Side-chain replacements in a minibinder against PadR

The site on the bacterial transcriptional regulator PadR posed a problem of mixed chemistry. Helices and strands presented aromatic and aliphatic groups among charged side chains, and beside them ran a loop containing glycine and proline. A binder had to cover the nonpolar patches without burying polar groups unpaired.

The target sequence was: MDPDKYNTLRKGLLEFLILGIVSSGRVYVAEMMQRLSKTDFATQEGTLYPLLSKMRREQLLDYEWQESETGPPRKYYKLAAAGRKQLAEFREYWKSLTSLIDELGKPSCK

The starting design, a 68-residue minibinder, was: SAEELIRELFIFYGLYPTDPEDVARFKWLAERHLDDFASFLGMSRADARELLRKFFEEVLGDDDDDDQ

Predicted starting complex, target first:
Amino acid sequence: MDPDKYNTLRKGLLEFLILGIVSSGRVYVAEMMQRLSKTDFATQEGTLYPLLSKMRREQLLDYEWQESETGPPRKYYKLAAAGRKQLAEFREYWKSLTSLIDELGKPSCK
Amino acid sequence: SAEELIRELFIFYGLYPTDPEDVARFKWLAERHLDDFASFLGMSRADARELLRKFFEEVLGDDDDDDQ
Repeated sequence: MDPDKYNTLRKGLLEFLILGIVSSGRVYVAEMMQRLSKTDFATQEGTLYPLLSKMRREQLLDYEWQESETGPPRKYYKLAAAGRKQLAEFREYWKSLTSLIDELGKPSCK
Repeated sequence: SAEELIRELFIFYGLYPTDPEDVARFKWLAERHLDDFASFLGMSRADARELLRKFFEEVLGDDDDDDQ
């Protein structure tokens, strides 16, 4: 897929993809990048970290440190309450949008 | 490259090198958990120490580690 073709839409969607990734539980940044790298939304840390910072300021995400007895702690992200709500709203909006595209694209039956 | 290896280490621990708080935490970790960093990097403790010192000096412009 040409990454420039849907550039504006892709930027807007990345935030919701991150919400989706984190919704399954606590997630490390390396795991986020790995999951995104398997898709057309592969991204660099230079794009991902400012976006995570923005989402945290908007109270969509929180982070905490996972303590370990055998190594240094690692930062992980989890959904905040507002992030959970926004993801749920986006999932419903996305369903309605895909249905609308299909419906408006059908041949007219008058 | 040494820069790429260090950036992977930042990502592994969830730290961002342009955030001063994260850089401070990374330096603290490098001092206290050098063996873990060396294991991640696939090199000796001595080599890891030198690689980290060069990174802080060359990429971040930080000379504080040289005042030992």

All structures and outcomes here were computed by a predictive model, not measured, and real binding may differ. Each variant was made from, and compared with, the best design up to that point, called the parent. The first parent was the starting design, which the model could not place reliably on the target.

1. Under D22->E, in the binder's second helix, the predicted interaction with the target was essentially unaffected. The replacement kept the negative charge and extended it by one methylene. Neither version docked convincingly, so there were no contacts to compare, and the parent stayed.

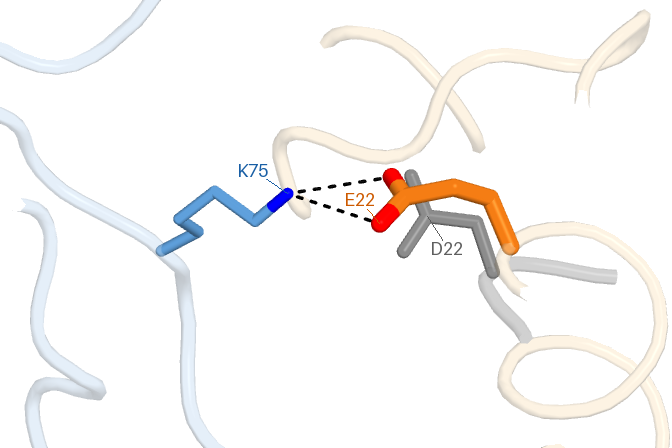
D22->E near target K75, with the old side chain in gray, the new one in orange and the target's residues in blue. The close-ups each come from a single predicted structure, whose polar contacts are dashed; the text counts only contacts that most of the models share.

2. Y16->R and D22->F, when placed in the parent, shifted predicted binding unfavorably. The loop after the binder's first helix traded a ring for a positive charge, while the second helix traded an acid for a ring. With the complex still undefined, neither change could be singled out.

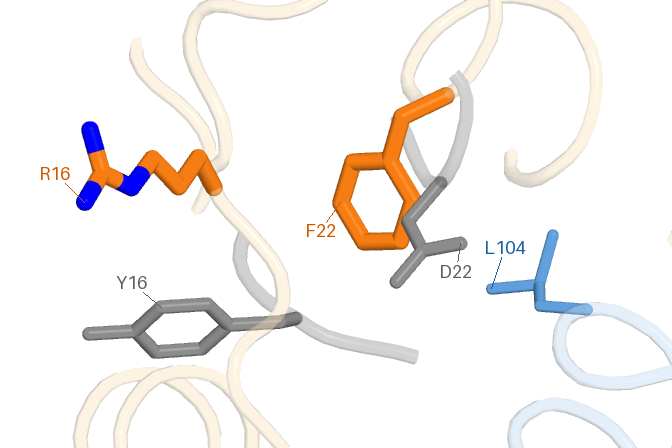
Y16->R and D22->F with target L104, the old binder laid onto the new pose.

3. There was reason to expect that S39->K made binding neither stronger nor weaker. A long, basic side chain replaced a small hydroxyl in the second helix, but the binder's position remained uncertain, and the change was not kept.

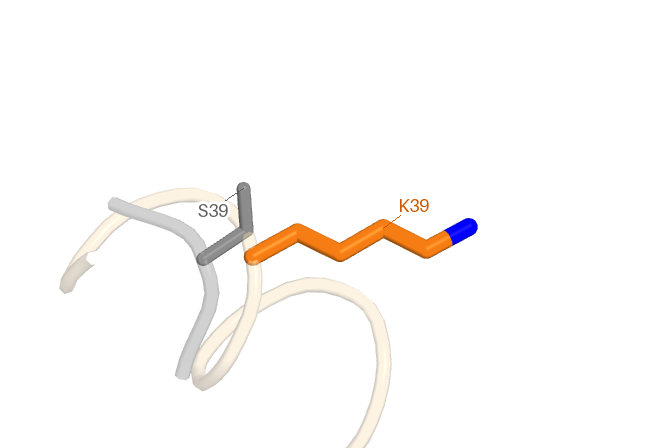
S39->K, with no target residue close enough to be drawn.

4. The pair F12->E and H33->Y underperformed the parent in the prediction. It put a carboxylate in place of a hydrophobic ring in the first helix and enlarged a ring in the second. No dependable interface emerged to show what each had done.

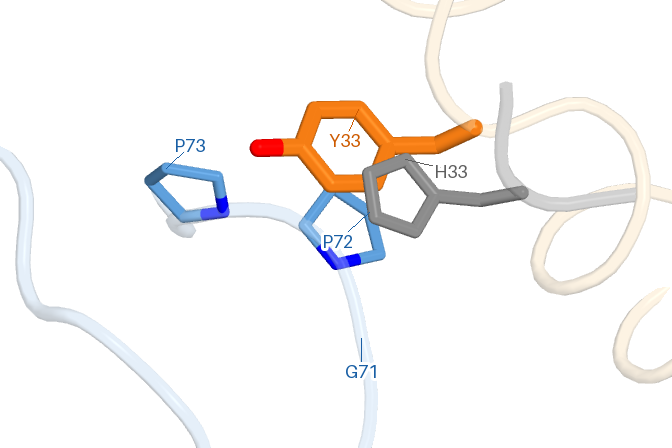
H33->Y beside target G71, P72 and P73.

5. For G14->Q with D22->K, the computed verdict was detrimental. Glutamine would have restricted the backbone of a loop glycine, and lysine reversed a charge on the second helix. Either might have mattered, but the docking was too uncertain to tell.

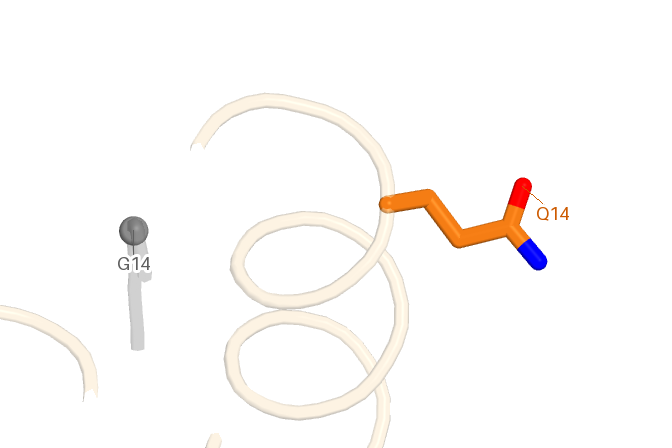
G14->Q, the old binder laid onto the new pose, with no target residue close enough to be drawn.

6. Under Y13->W and Y16->M, the modelled interaction was disfavored. The ring at the end of the first helix grew, and the one in the loop became a flexible thioether. Again there were no trustworthy contacts to account for the result.

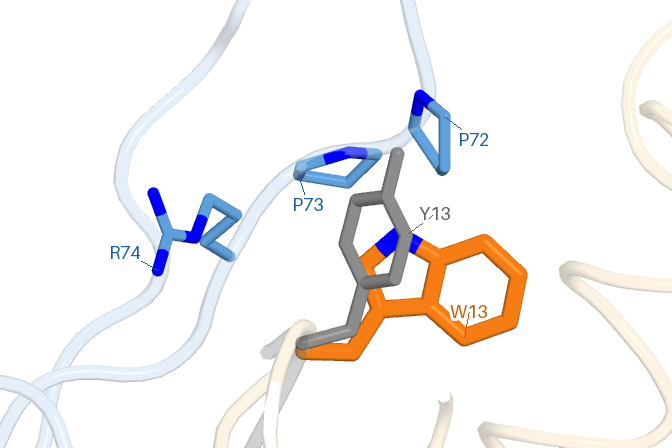
Y13->W beside target P72, P73 and R74.

7. Introducing Y16->R with D36->Y, in the loop and second helix respectively, moved predicted binding in the unfavorable direction. The binder still had no settled position. Both variants carrying arginine at 16 had fallen behind, though each also carried another replacement.

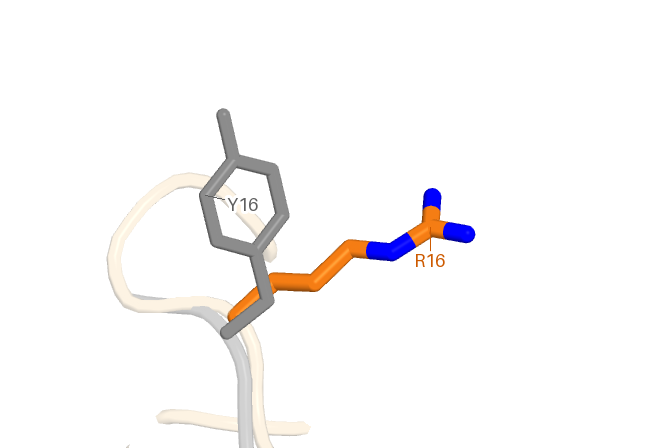
Y16->R, the old binder laid onto the new pose, with no target residue close enough to be drawn.

8. H33->Y alone was expected to make binding stronger. A well-defined complex now appeared, with the tyrosine reaching from the second helix to lie against G71, P72 and P73 of the target's loop. Proline rings stack well on aromatic faces, and tyrosine probably offered a broader, less polar face than histidine had. The same replacement had been part of variant 4, which pointed to F12->E as the liability there. This variant became the parent.

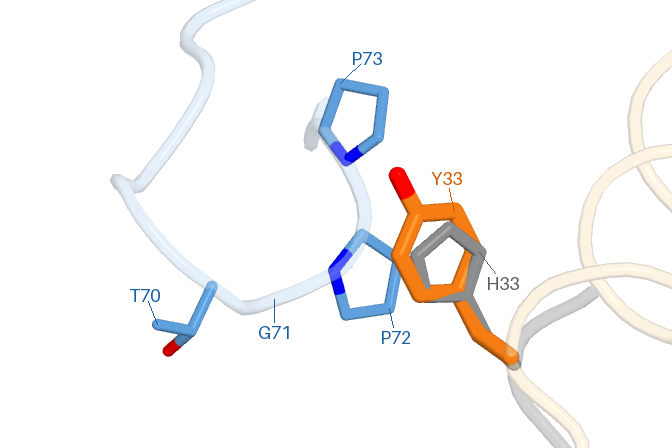
H33->Y with target T70, G71, P72 and P73.

9. Y33->L with F37->A was predicted to underperform the parent by a wide margin. Binder Y33 had covered the target's G71 to P73, whereas F37, a helical turn further on, had made no consistent contact. With both rings gone, the docking became unreliable. Leucine may have matched the prolines poorly, or alanine may have left a gap in the binder's own packing.

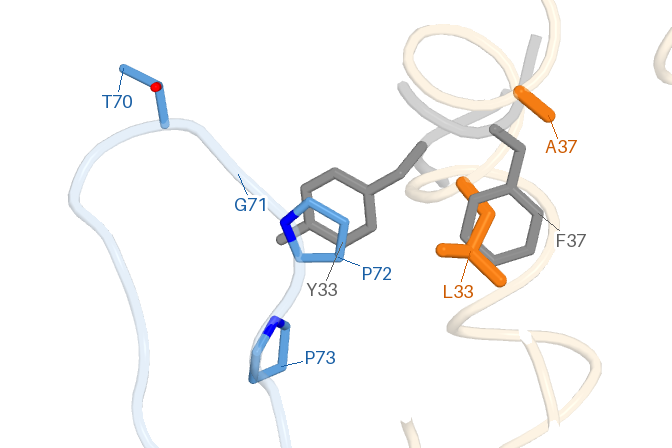
Y33->L and F37->A with target T70, G71, P72 and P73, the variant laid onto the earlier design's pose.

10. For Y33->G by itself, the computed verdict was strongly detrimental. Nothing remained at that position to cover the target's prolines, and the model could no longer place the binder. This supported a role for the ring, although glycine may also have loosened the helix.

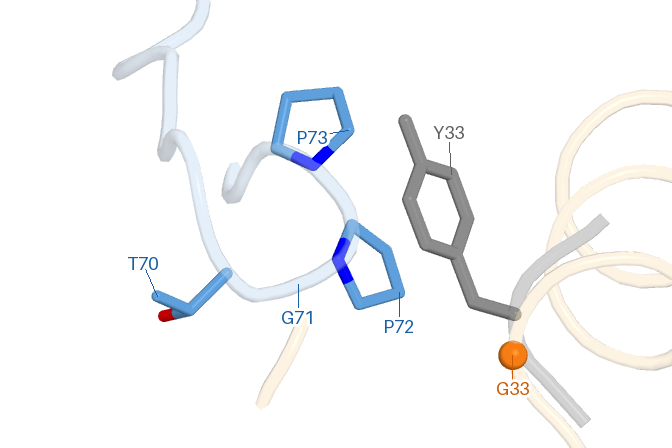
Y33->G with target T70, G71, P72 and P73.

11. Under R25->Y, the predicted interaction was heavily disfavored. From the second helix, the arginine had rested on target W65, a natural pairing of a long, cationic side chain with an electron-rich indole. Tyrosine, stiffer and uncharged, apparently could not stand in for it, and the complex lost its definition.

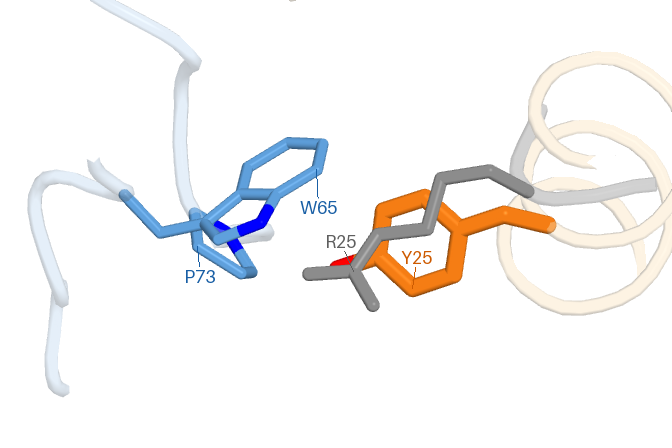
R25->Y with target W65 and P73.

12. F12->Y and G14->A, placed together in the parent, shifted modelled binding sharply for the worse. Binder F12 had leaned on target R74 and hydrogen-bonded to it through the backbone, while binder G14 had made a backbone hydrogen bond to target K75. The variant had no reliable docking. Backbone bonds demand a close approach, so an added hydroxyl or methyl might have been enough to interfere, but the two were not tested separately.

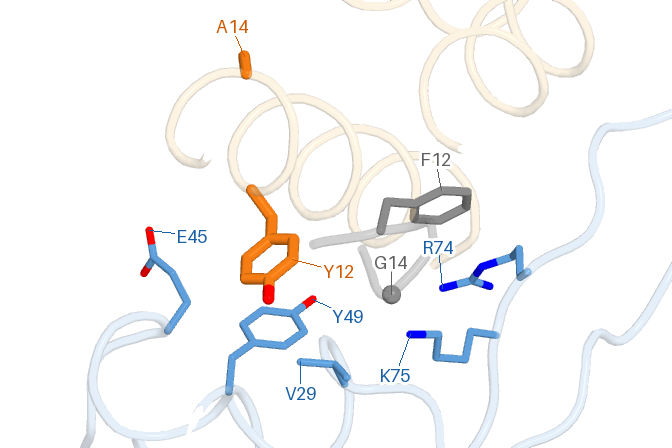
F12->Y and G14->A with target V29, E45, Y49, R74 and K75, the variant laid onto the earlier design's pose.

13. There was reason to expect that Y13->S made binding much weaker. The tyrosine, at the end of the first helix, had sat against target P72 and R74, its main chain hydrogen-bonded to that of target K75. Serine could in principle have kept that bond, yet the binder's placement became uncertain, suggesting that the ring helped hold the backbone in position.

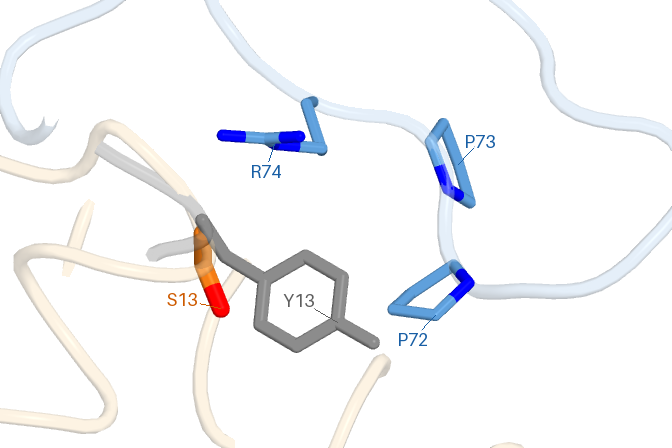
Y13->S with target P72, P73 and R74.

14. Y13->W ranked far below the parent in the prediction. The larger ring gave no credible complex in place of tyrosine's contacts with target P72, R74 and K75. Taken with the serine result, this implied a space that needed filling but suited tyrosine's particular size and shape.

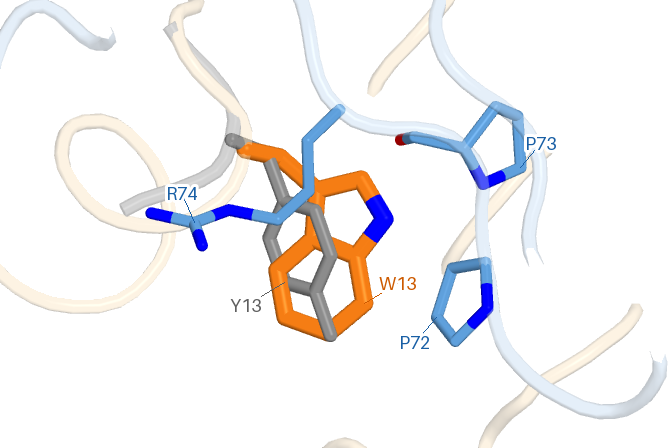
Y13->W with target P72, P73 and R74, the variant laid onto the earlier design's pose.

15. For I11->L with T18->N, the computed verdict was beneficial. In the first helix, isoleucine had touched target A30, M33 and E45; leucine instead met target V29, A30 and Y49. Binder R7 lost its packing against target E45, and loop position 18 made no persistent contact with either side chain. Leucine, which branches further from the backbone, plausibly fitted the nonpolar patch better, though its contribution was not isolated. Both replacements were carried forward.

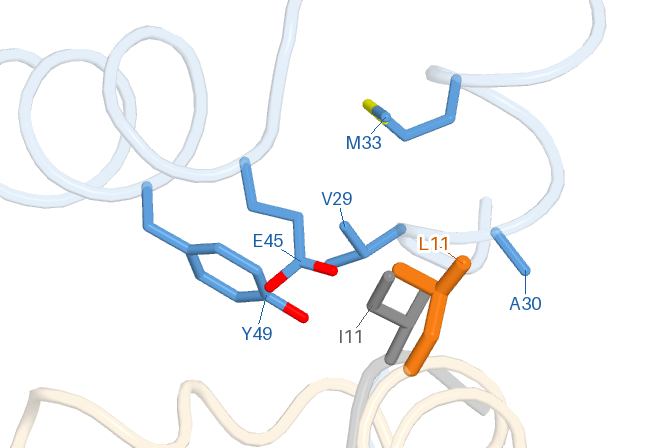
I11->L with target V29, A30, M33, E45 and Y49.

16. Under Y16->F and R25->K, the modelled interaction was strongly disfavored. Binder Y16 had lain along target E45, G46 and Y49, and binder R25 on target W65; afterwards no dependable arrangement remained. Both replacements were conservative, one removing a hydroxyl and the other exchanging a flat guanidinium for an amine. A need for arginine would have agreed with variant 11, but the phenylalanine could equally have been responsible.

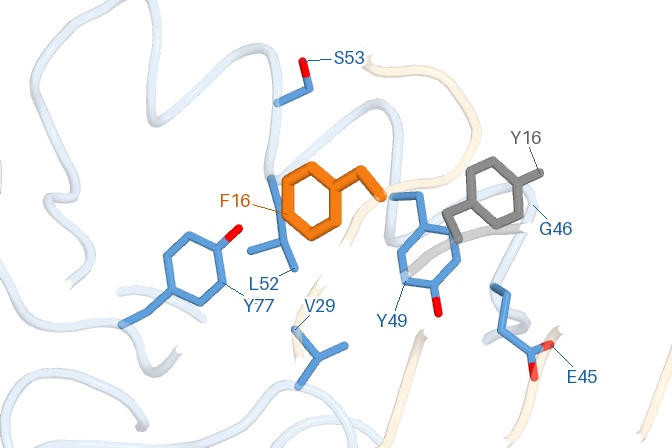
Y16->F with target V29, E45, G46, Y49, L52, S53 and Y77.

17. L15->I and Y16->L, when placed in the parent's loop, gave a large favorable shift in predicted binding. Position 15 gave up a backbone hydrogen bond to target Y49, and the isoleucine only grazed target Y49 and W65. Leucine at 16 left target E45 and G46, kept target Y49 and reached target L52. Binder P17 and N18 also settled onto target Y49, and binder Y13 regained its main-chain bond to target K75, which the parent had lacked. The loop seemed to have reseated as a whole, perhaps because a compact aliphatic group suited this hydrophobic surface. Credit belonged to the pair, and both entered the new parent.

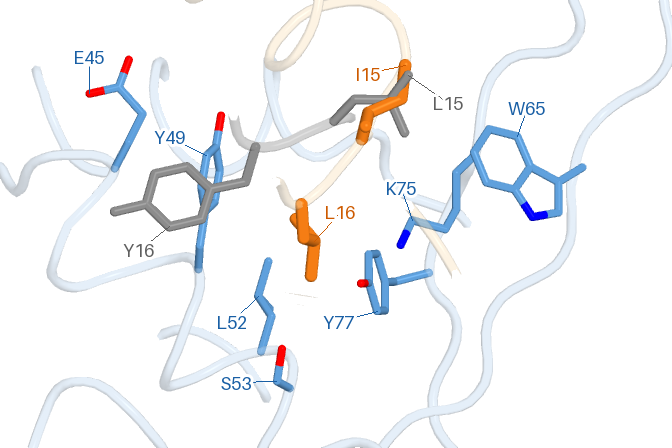
Y16->L and L15->I with target E45, Y49, L52, S53, W65, K75 and Y77.

18. R7->V was expected to make binding weaker. In this parent the arginine, on the first helix, formed a salt bridge with target E45. Valine, short and neutral, merely brushed target E45 and Y49, and binder L11 lost contact with target V29 and M33. The ion pair had probably helped hold the helix against the nonpolar patch, and the parent was retained.

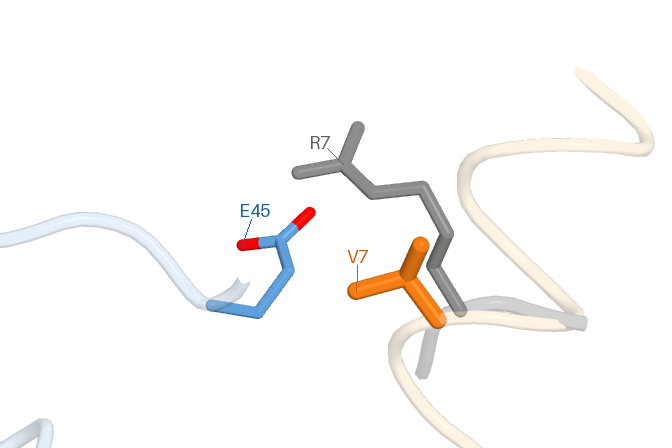
R7->V with target E45.

The best design overall was variant 17, which carried I11->L, L15->I, Y16->L, T18->N and H33->Y. It ranked far above the start, with a confidently predicted interface.

Its sequence was: SAEELIRELFLFYGILPNDPEDVARFKWLAERYLDDFASFLGMSRADARELLRKFFEEVLGDDDDDDQ

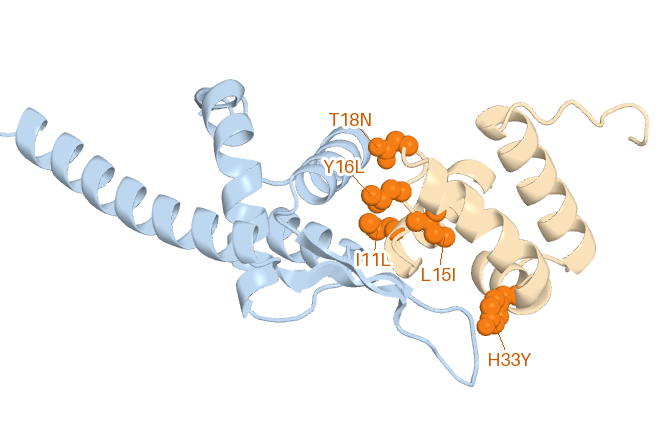
The whole final complex, with the target in pale blue, the binder in pale orange and the side chains that differ from the start as orange spheres.

The predictions favored a binder that covered the target's proline loop with aromatic rings. Tyrosine at binder position 33 lay on target G71 to P73, flanked by binder L29, D36 and F37, while tyrosine at 13 met target P72 and R74. The binder's F12, Y13 and G14 together supplied backbone hydrogen bonds to target R74 and K75. On the target's helices, the favored design used aliphatic side chains: leucine at 11 against target V29, A30, M33 and Y49, and leucine at 16, preceded by isoleucine, against target Y49 and L52.

Arginine was preferred at binder position 7, opposite target E45, and at 25, over target W65. The final model also paired binder N18 with target S53, binder E21 with target Y63 and binder D22 with target K75, though the value of these polar links was not tested in the docked complex. The predictions argued against stripping the ring from 33, putting a much smaller or larger residue at 13, or exchanging the arginines for valine at 7 or tyrosine at 25. On the less direct evidence of paired replacements, they also discouraged an acid at 12 and added bulk at 12 and 14, where the binder's backbone met the target.